# Fitting a nanobody to an acidic helix

The target is a pterin-binding domain-containing protein from Arthrobacter, possibly a single domain of it: MTNGDLQKIRVAAADKEDVEFELDRAELILKEAVTEALSHGEDIEVVAEVAELPLDDVAKLAGRTADPGPILPL

The starting binder is a nanobody of 124 residues: QVQLVESGGGLVQAGGSLTLSCVASGRPLSTYTMGWFRQAPGKEREFVAAITRITGRTNYADSVKGRFTISRDDAKNTVYLQMNSLKPEETAVYYCAATSSSRGLFDPGYYDYWGQGTQVTVSS

In silico complex, binder last:
């Protein structure tokens, strides 16, 4: 049943994309919140602690570096 | 390889509307997640909108939510950006981009193919 196998793959790929999309949406919201806090002069160490992000990643956002993502994906 | 060509840019009054088009050739657009980015003079390229490959989900930068709409027509091999209620600070070169990645869609570093851009100028 090659057609049935391909349909299962299509469904699974769509479901995987939906989960990844929701994670990307959440990461964008977090990045925008972190970036705004830094622009208001919040302490990088405090922002990293609250965001639950590595200090180096938040420091890169403070420096306006071009990362693969502003929040490290897992 | 896919080639992307943007069009539809131009001069518009603040509060006005424009529709950008991005025509793909060489590969079906249906194989890519598509994004729009913009770059104002002296600034970094920034995320505007993305539309996912399989399910057509859309995400927008907070600054454009409610005013901009990304869409795709795979039969025409074209992705669109409808921009309403335009503001002077949205003056920029707008880029269409394509990726096979499923993550990092707001990051220009995840996009493999880029158009040459189309200028949008919003006058007050």
């Amino acid at each position: 049943m090659t057609n049935g196998d391909l349909q299962k793959i299509r469904v699974a790929a769509a479901d995987k994309e939906d989960v990844e999309f929701e994670l990307d949406r959440a990461e964008l919201i977090l990045k925008e919140a972190v970036t705004e806090a830094l622009s208001h002069g919040e302490d990088i160490e405090v922002v990293a602690e609250v965001a639950e992000l590595p200090l180096d990643d938040v420091a890169k956002l403070a420096g306006r570096t071009a990362d693969p993502g502003p929040i490290l994906p897992l | 390889q896919v080639q992307l060509v943007e069009s539809g840019g131009g001069l518009v009054q603040a509060g006005g509307s424009l529709t950008l088009s991005c025509v793909a050739s060489g590969r079906p657009l249906s194989t890519y997640t598509m994004g729009w980015f913009r770059q104002a003079p002296g600034k970094e390229r920034e995320f505007v909108a993305a539309i996912t490959r399989i399910t057509g989900r859309t995400n927008y930068a907070d600054s454009v939510k409610g005013r901009f709409t990304i869409s795709r027509d795979d039969a025409k091999n074209t992705v669109y950006l409808q921009m309403n209620s335009l503001k002077p600070e949205e003056t920029a070169v707008y880029y269409c981009a394509a990726t096979s990645s499923s993550r990092g869609l707001f990051d220009p570093g995840y996009y493999d193919y880029w158009g040459q851009g189309t200028q949008v100028t919003v006058s007050s």

The site is mainly a helical stretch of the target from A13 to E32, where acidic E17, D18, E20, E22, D24 and E27 surround hydrophobic F21 and L28. The binder meets it chiefly with its CDR2 and CDR3 loops. All structures and binding effects described here are computed, and none is measured.

Numbering is sequential along each chain and follows no antibody scheme. Every replacement is in the binder, and each trial is compared with the parent, the best design up to that point.

## The CDR2 tip and the CDR3 contacts

Trial 1 makes the replacement I54L in CDR2. I54 rests against target A13, A14 and E17, and its backbone hydrogen-bonds to E17. The I54L variant is predicted to bind about as well as the parent. Leucine loses A14 but keeps the other contacts, suggesting that the exact branching of this side chain matters little. The parent keeps I54.

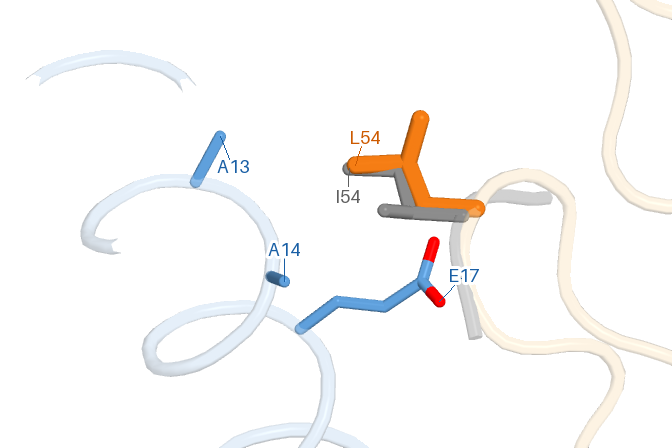
I54L beside target A13, A14 and E17, with the old side chain in gray, the new one in orange and target residues in blue. In every panel, a dashed line is a polar contact in that particular model; the text counts only contacts that most of the models share.

Trial 2 tests T55A. T55 touches target A14, hydrogen-bonds to E17 and D18, and also binds E17 through its backbone. The variant behaves as a poorer binder in the model. Of these contacts only the backbone bond survives. Elsewhere, binder L105 gains target F21, while binder F47 loses L28 and F106 loses E27. The likely cost is the missing hydroxyl, a good hydrogen-bond donor for carboxylates. T55 stays.

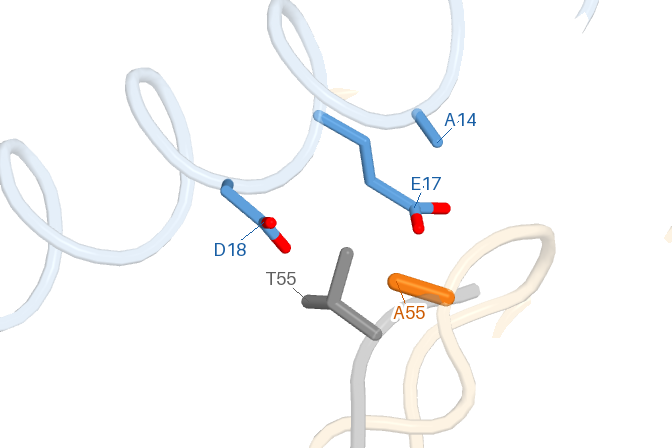
T55A with target A14, E17 and D18.

Trial 3 introduces F106L in CDR3, where the ring of F106 lies against target E27, L28 and K31. With the parent as the baseline, F106L lowers predicted affinity. The variant cannot be placed reliably on the target, so its contacts are unknown. Leucine may be a poor substitute for a broad, flat ring, and it is not adopted.

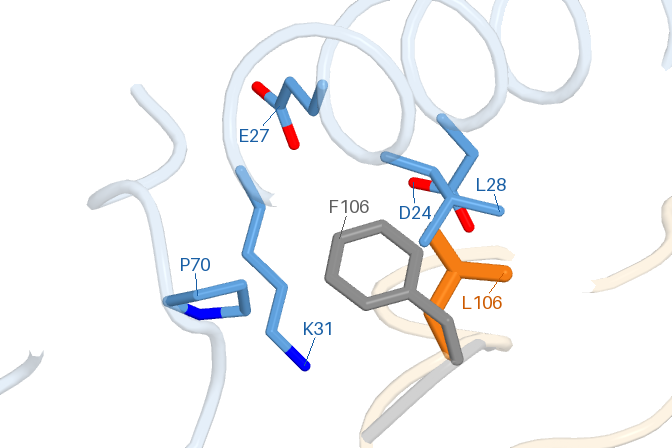
F106L laid onto the parent's pose, near target D24, E27, L28 and K31.

Trial 4 combines R53Y and I54H. Both original residues bond to target E17 through the backbone, and I54 also touches A13, A14 and E17. Relative to the parent, the pair weakens the modelled association. All those contacts persist, so they do not explain the result. Losing a positive charge near an acidic surface could contribute, but the effects of the two replacements cannot be separated. Neither is kept.

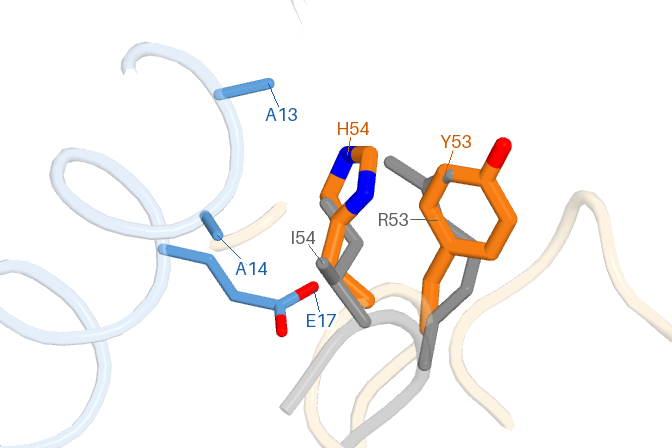
R53Y and I54H with target A13, A14 and E17.

Trial 5 tests S102L in CDR3, where serine hydrogen-bonds to target E20. The S102L variant is expected to bind less avidly than the parent. Leucine still touches E20 but cannot donate a side-chain hydrogen bond. Putting hydrocarbon beside a carboxylate in place of a polar partner is probably unfavorable, and S102 remains.

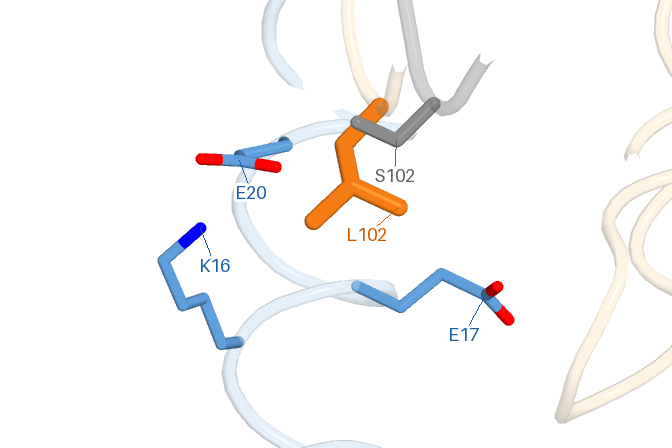
S102L with target K16, E17 and E20.

## The residues facing the carboxylates

Trial 6 pairs T55G with G104F. T55 contacts target A14, E17 and D18, while the backbone of G104 bonds to D24. This variant behaves as a severely compromised binder in the prediction, and no dependable bound arrangement emerges. Glycine removes the hydroxyl at 55, and phenylalanine may crowd the close backbone approach at 104. Either or both could be responsible, and the parent is unchanged.

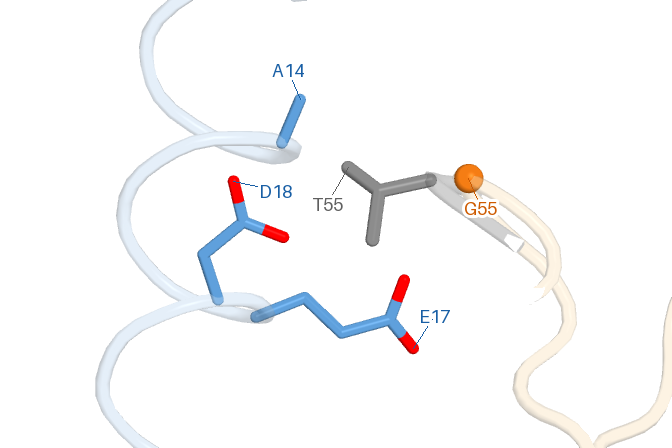
T55G with target A14, E17 and D18.

Trial 7 makes the replacement R57F in CDR2. R57 forms salt bridges with target D18 and E22 and lies against F21, though it also sits near the like charge of R25. Against the parent's baseline, R57F sharply lowers computed affinity. The position of the variant on the target is uncertain. A phenyl ring could in principle suit F21, but it offers nothing polar to the neighboring carboxylates, which may explain the loss. R57 is retained.

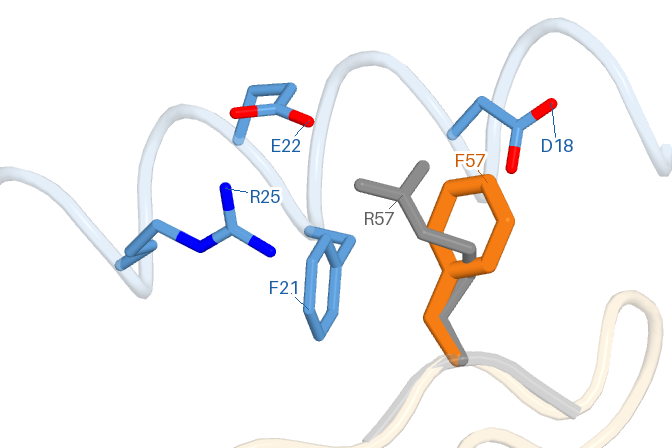
R57F superimposed on the parent's pose, with target D18, F21, E22 and R25.

Trial 8 tests T55N, replacing the threonine that touches target A14 and bonds to E17 and D18. Relative to the parent, T55N strengthens the predicted association. Asparagine preserves the bonds to E17 and D18 and adds one to the backbone of A14. Its amide reaches farther than a hydroxyl and can donate more hydrogen bonds, which probably suits this cluster of acceptors. The T55N design becomes the parent.

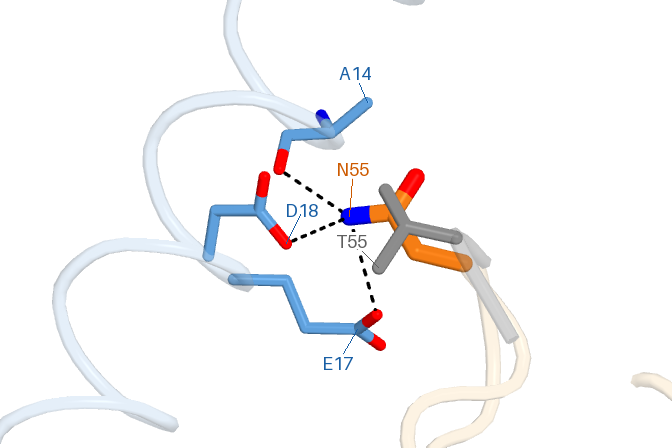
T55N with target A14, E17 and D18.

Trial 9 introduces S102I at the serine that bonds to target E20. The S102I variant is predicted to bind less well than the parent. Isoleucine touches E17 and E20 without hydrogen-bonding, and neighboring binder R103 loses its salt bridge to target D24. As with leucine, nonpolar contact seems a poor exchange for the hydroxyl. Serine stays.

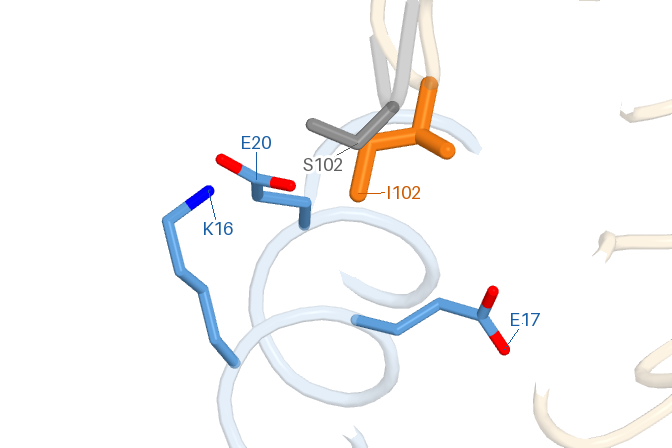
S102I with target K16, E17 and E20.

Trial 10 tests N55F. N55 hydrogen-bonds to target E17, D18 and the backbone of A14. The variant is modelled as a much poorer binder than the parent, with no trustworthy placement on the target. A bulky ring that lacks a donor presumably cannot serve where threonine and asparagine make polar contacts. N55 is kept.

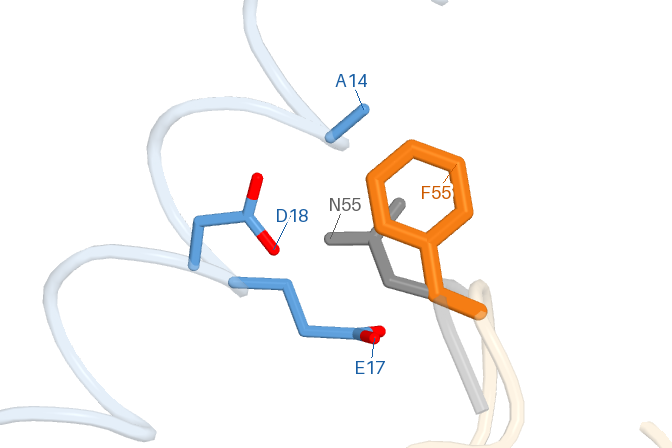
N55F with target A14, E17 and D18.

Trial 11 combines R57H and R103L. R57 pairs with target D18 and E22 and touches F21. R103, in CDR3, runs along E20 and L23 and forms salt bridges with D24 and E27. Taking the parent as the baseline, the pair greatly lowers expected affinity, and the geometry of the complex is left in doubt. Histidine is shorter and mostly uncharged, and leucine is nonpolar, so both loops probably lose charge pairing. The share due to each is unknown, and both arginines remain.

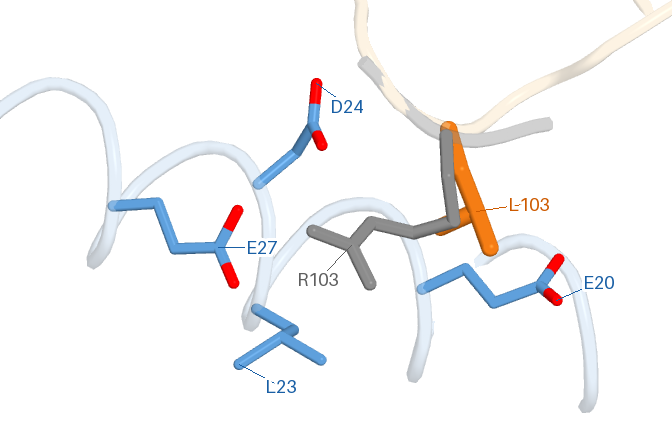
R103L laid onto the parent's pose, with target E20, L23, D24 and E27.

## CDR3 beside target E27 and L28

Trial 12 makes the replacement F106Y, at the ring that contacts target E27, L28 and K31. Compared with the parent, F106Y strengthens the computed association. Tyrosine lies against D24, E27 and L28, no longer touches K31, and hydrogen-bonds to E27. It appears to preserve aromatic packing while giving a nearby carboxylate a partner. F106Y joins T55N in the new parent.

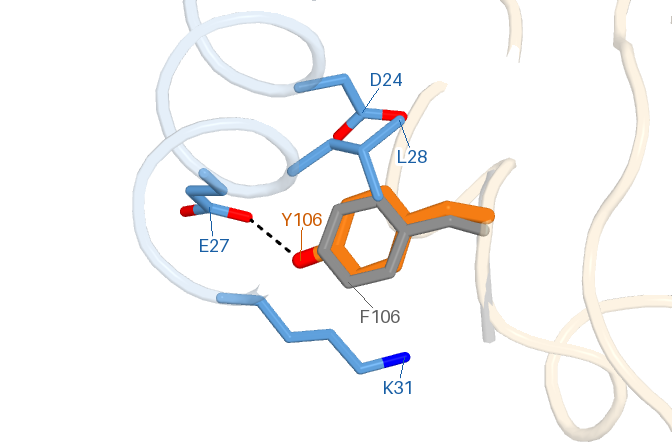
F106Y with target D24, E27, L28 and K31.

Trial 13 tests Y106V. Y106 covers target D24, E27 and L28 and bonds to E27. The Y106V variant is predicted to bind far less avidly than the parent. Valine reaches only L28, and a new hydrogen bond from binder S102 to target K16 does not make up the difference. The small side chain probably leaves too much of this patch uncovered. Y106 stays.

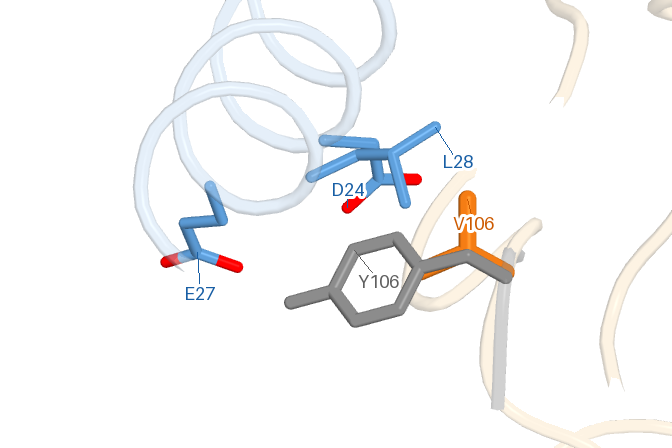
Y106V with target D24, E27 and L28.

Trial 14 pairs R57K with Y106M. R57 contacts target D18, E22 and F21, and Y106 contacts D24, E27 and L28. In the model, this variant behaves as a greatly weakened binder. Lysine keeps F21 and the D18 salt bridge but loses E22, while methionine touches only L28. Binder F47 also loses L28, and S102 gains packing against E20. Methionine's reduced coverage resembles that of valine, although the lysine may also contribute. Neither replacement is carried forward.

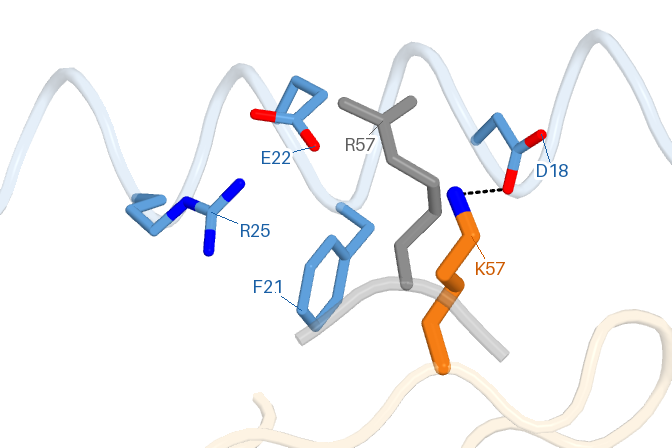
R57K with target D18, F21, E22 and R25.

## The surface around target F21

Trial 15 combines T33H in CDR1 with N59L in CDR2. T33 has no consistent contact with the target, and N59 touches F21. With the parent as the baseline, the pair raises predicted affinity. H33 reaches target E17, and L59 spreads across F21, R25 and L28. Binder L105 also comes to rest against F21 and D24. Fuller burial of the hydrophobic patch is a plausible reason, but neither replacement is tested alone. Both enter the parent.

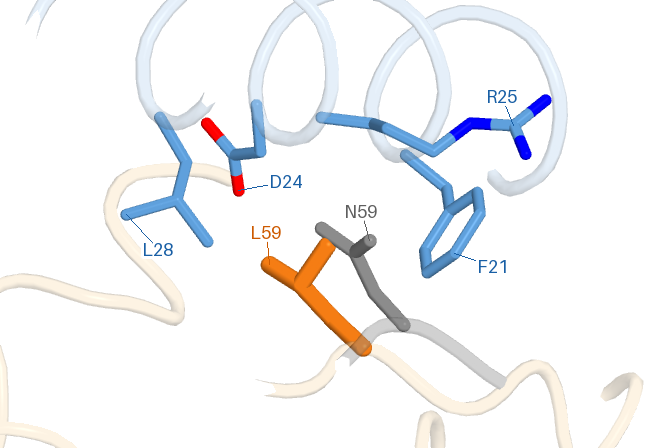
N59L with target F21, D24, R25 and L28.

Trial 16 tests R57Q, replacing the arginine that pairs with target D18 and E22, touches F21 and lies near R25. Relative to the parent, R57Q leaves the modelled association about the same. Glutamine keeps F21 and hydrogen-bonds to D18, while binder N55 loses its own bond to D18. The salt bridges disappear, but so does the close approach of like charges, and these effects may offset each other. In this parent, a neutral polar side chain seems sufficient. R57 is retained.

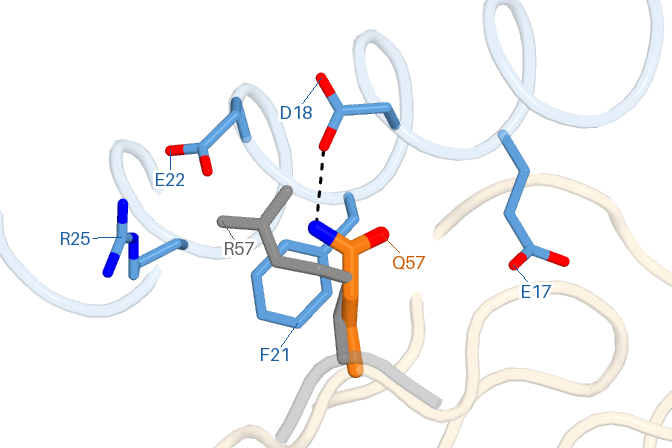
R57Q with target E17, D18, F21, E22 and R25.

## The whole interface

The best design is that of trial 15, carrying T33H, T55N, N59L and F106Y: QVQLVESGGGLVQAGGSLTLSCVASGRPLSTYHMGWFRQAPGKEREFVAAITRINGRTLYADSVKGRFTISRDDAKNTVYLQMNSLKPEETAVYYCAATSSSRGLYDPGYYDYWGQGTQVTVSS

It is predicted to bind far better than the starting nanobody, and its interface is modelled with confidence. The framework also takes part, with binder F47 against target L28, E44 against R64, and the backbone of D62 bonded to E32.

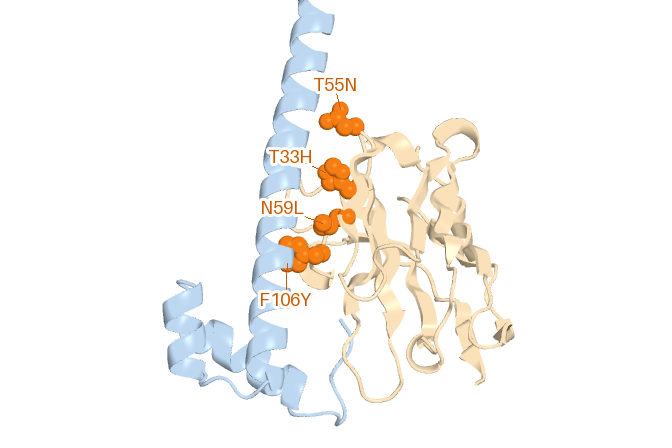
The final complex, with the target in pale blue, the binder in pale orange and side chains that differ from the start as orange spheres.

The predictions favor hydrogen-bond donors facing this target's carboxylates. Binder position 55 does best with asparagine, which engages target A14, E17 and D18, and position 102 prefers serine to leucine or isoleucine beside E20. Position 57 suits a long polar side chain, arginine or glutamine, that reaches D18 while lying against F21. R103 pairs with D24 and E27, and the backbone at 53 to 55 and 104 to 105 bonds to E17 and D24, respectively. R103 and G104 are prudent to keep, though each is replaced only alongside another residue.

Around target F21 and L28, the predictions favor broad packing. Position 106 calls for an aromatic ring, preferably tyrosine with its bond to E27, and leucine at 59 is favored together with histidine at 33. Position 54 accepts isoleucine or leucine. By these predictions, the changes to avoid are nonpolar side chains at 55, 57 or 102 and aliphatic ones in place of the ring at 106.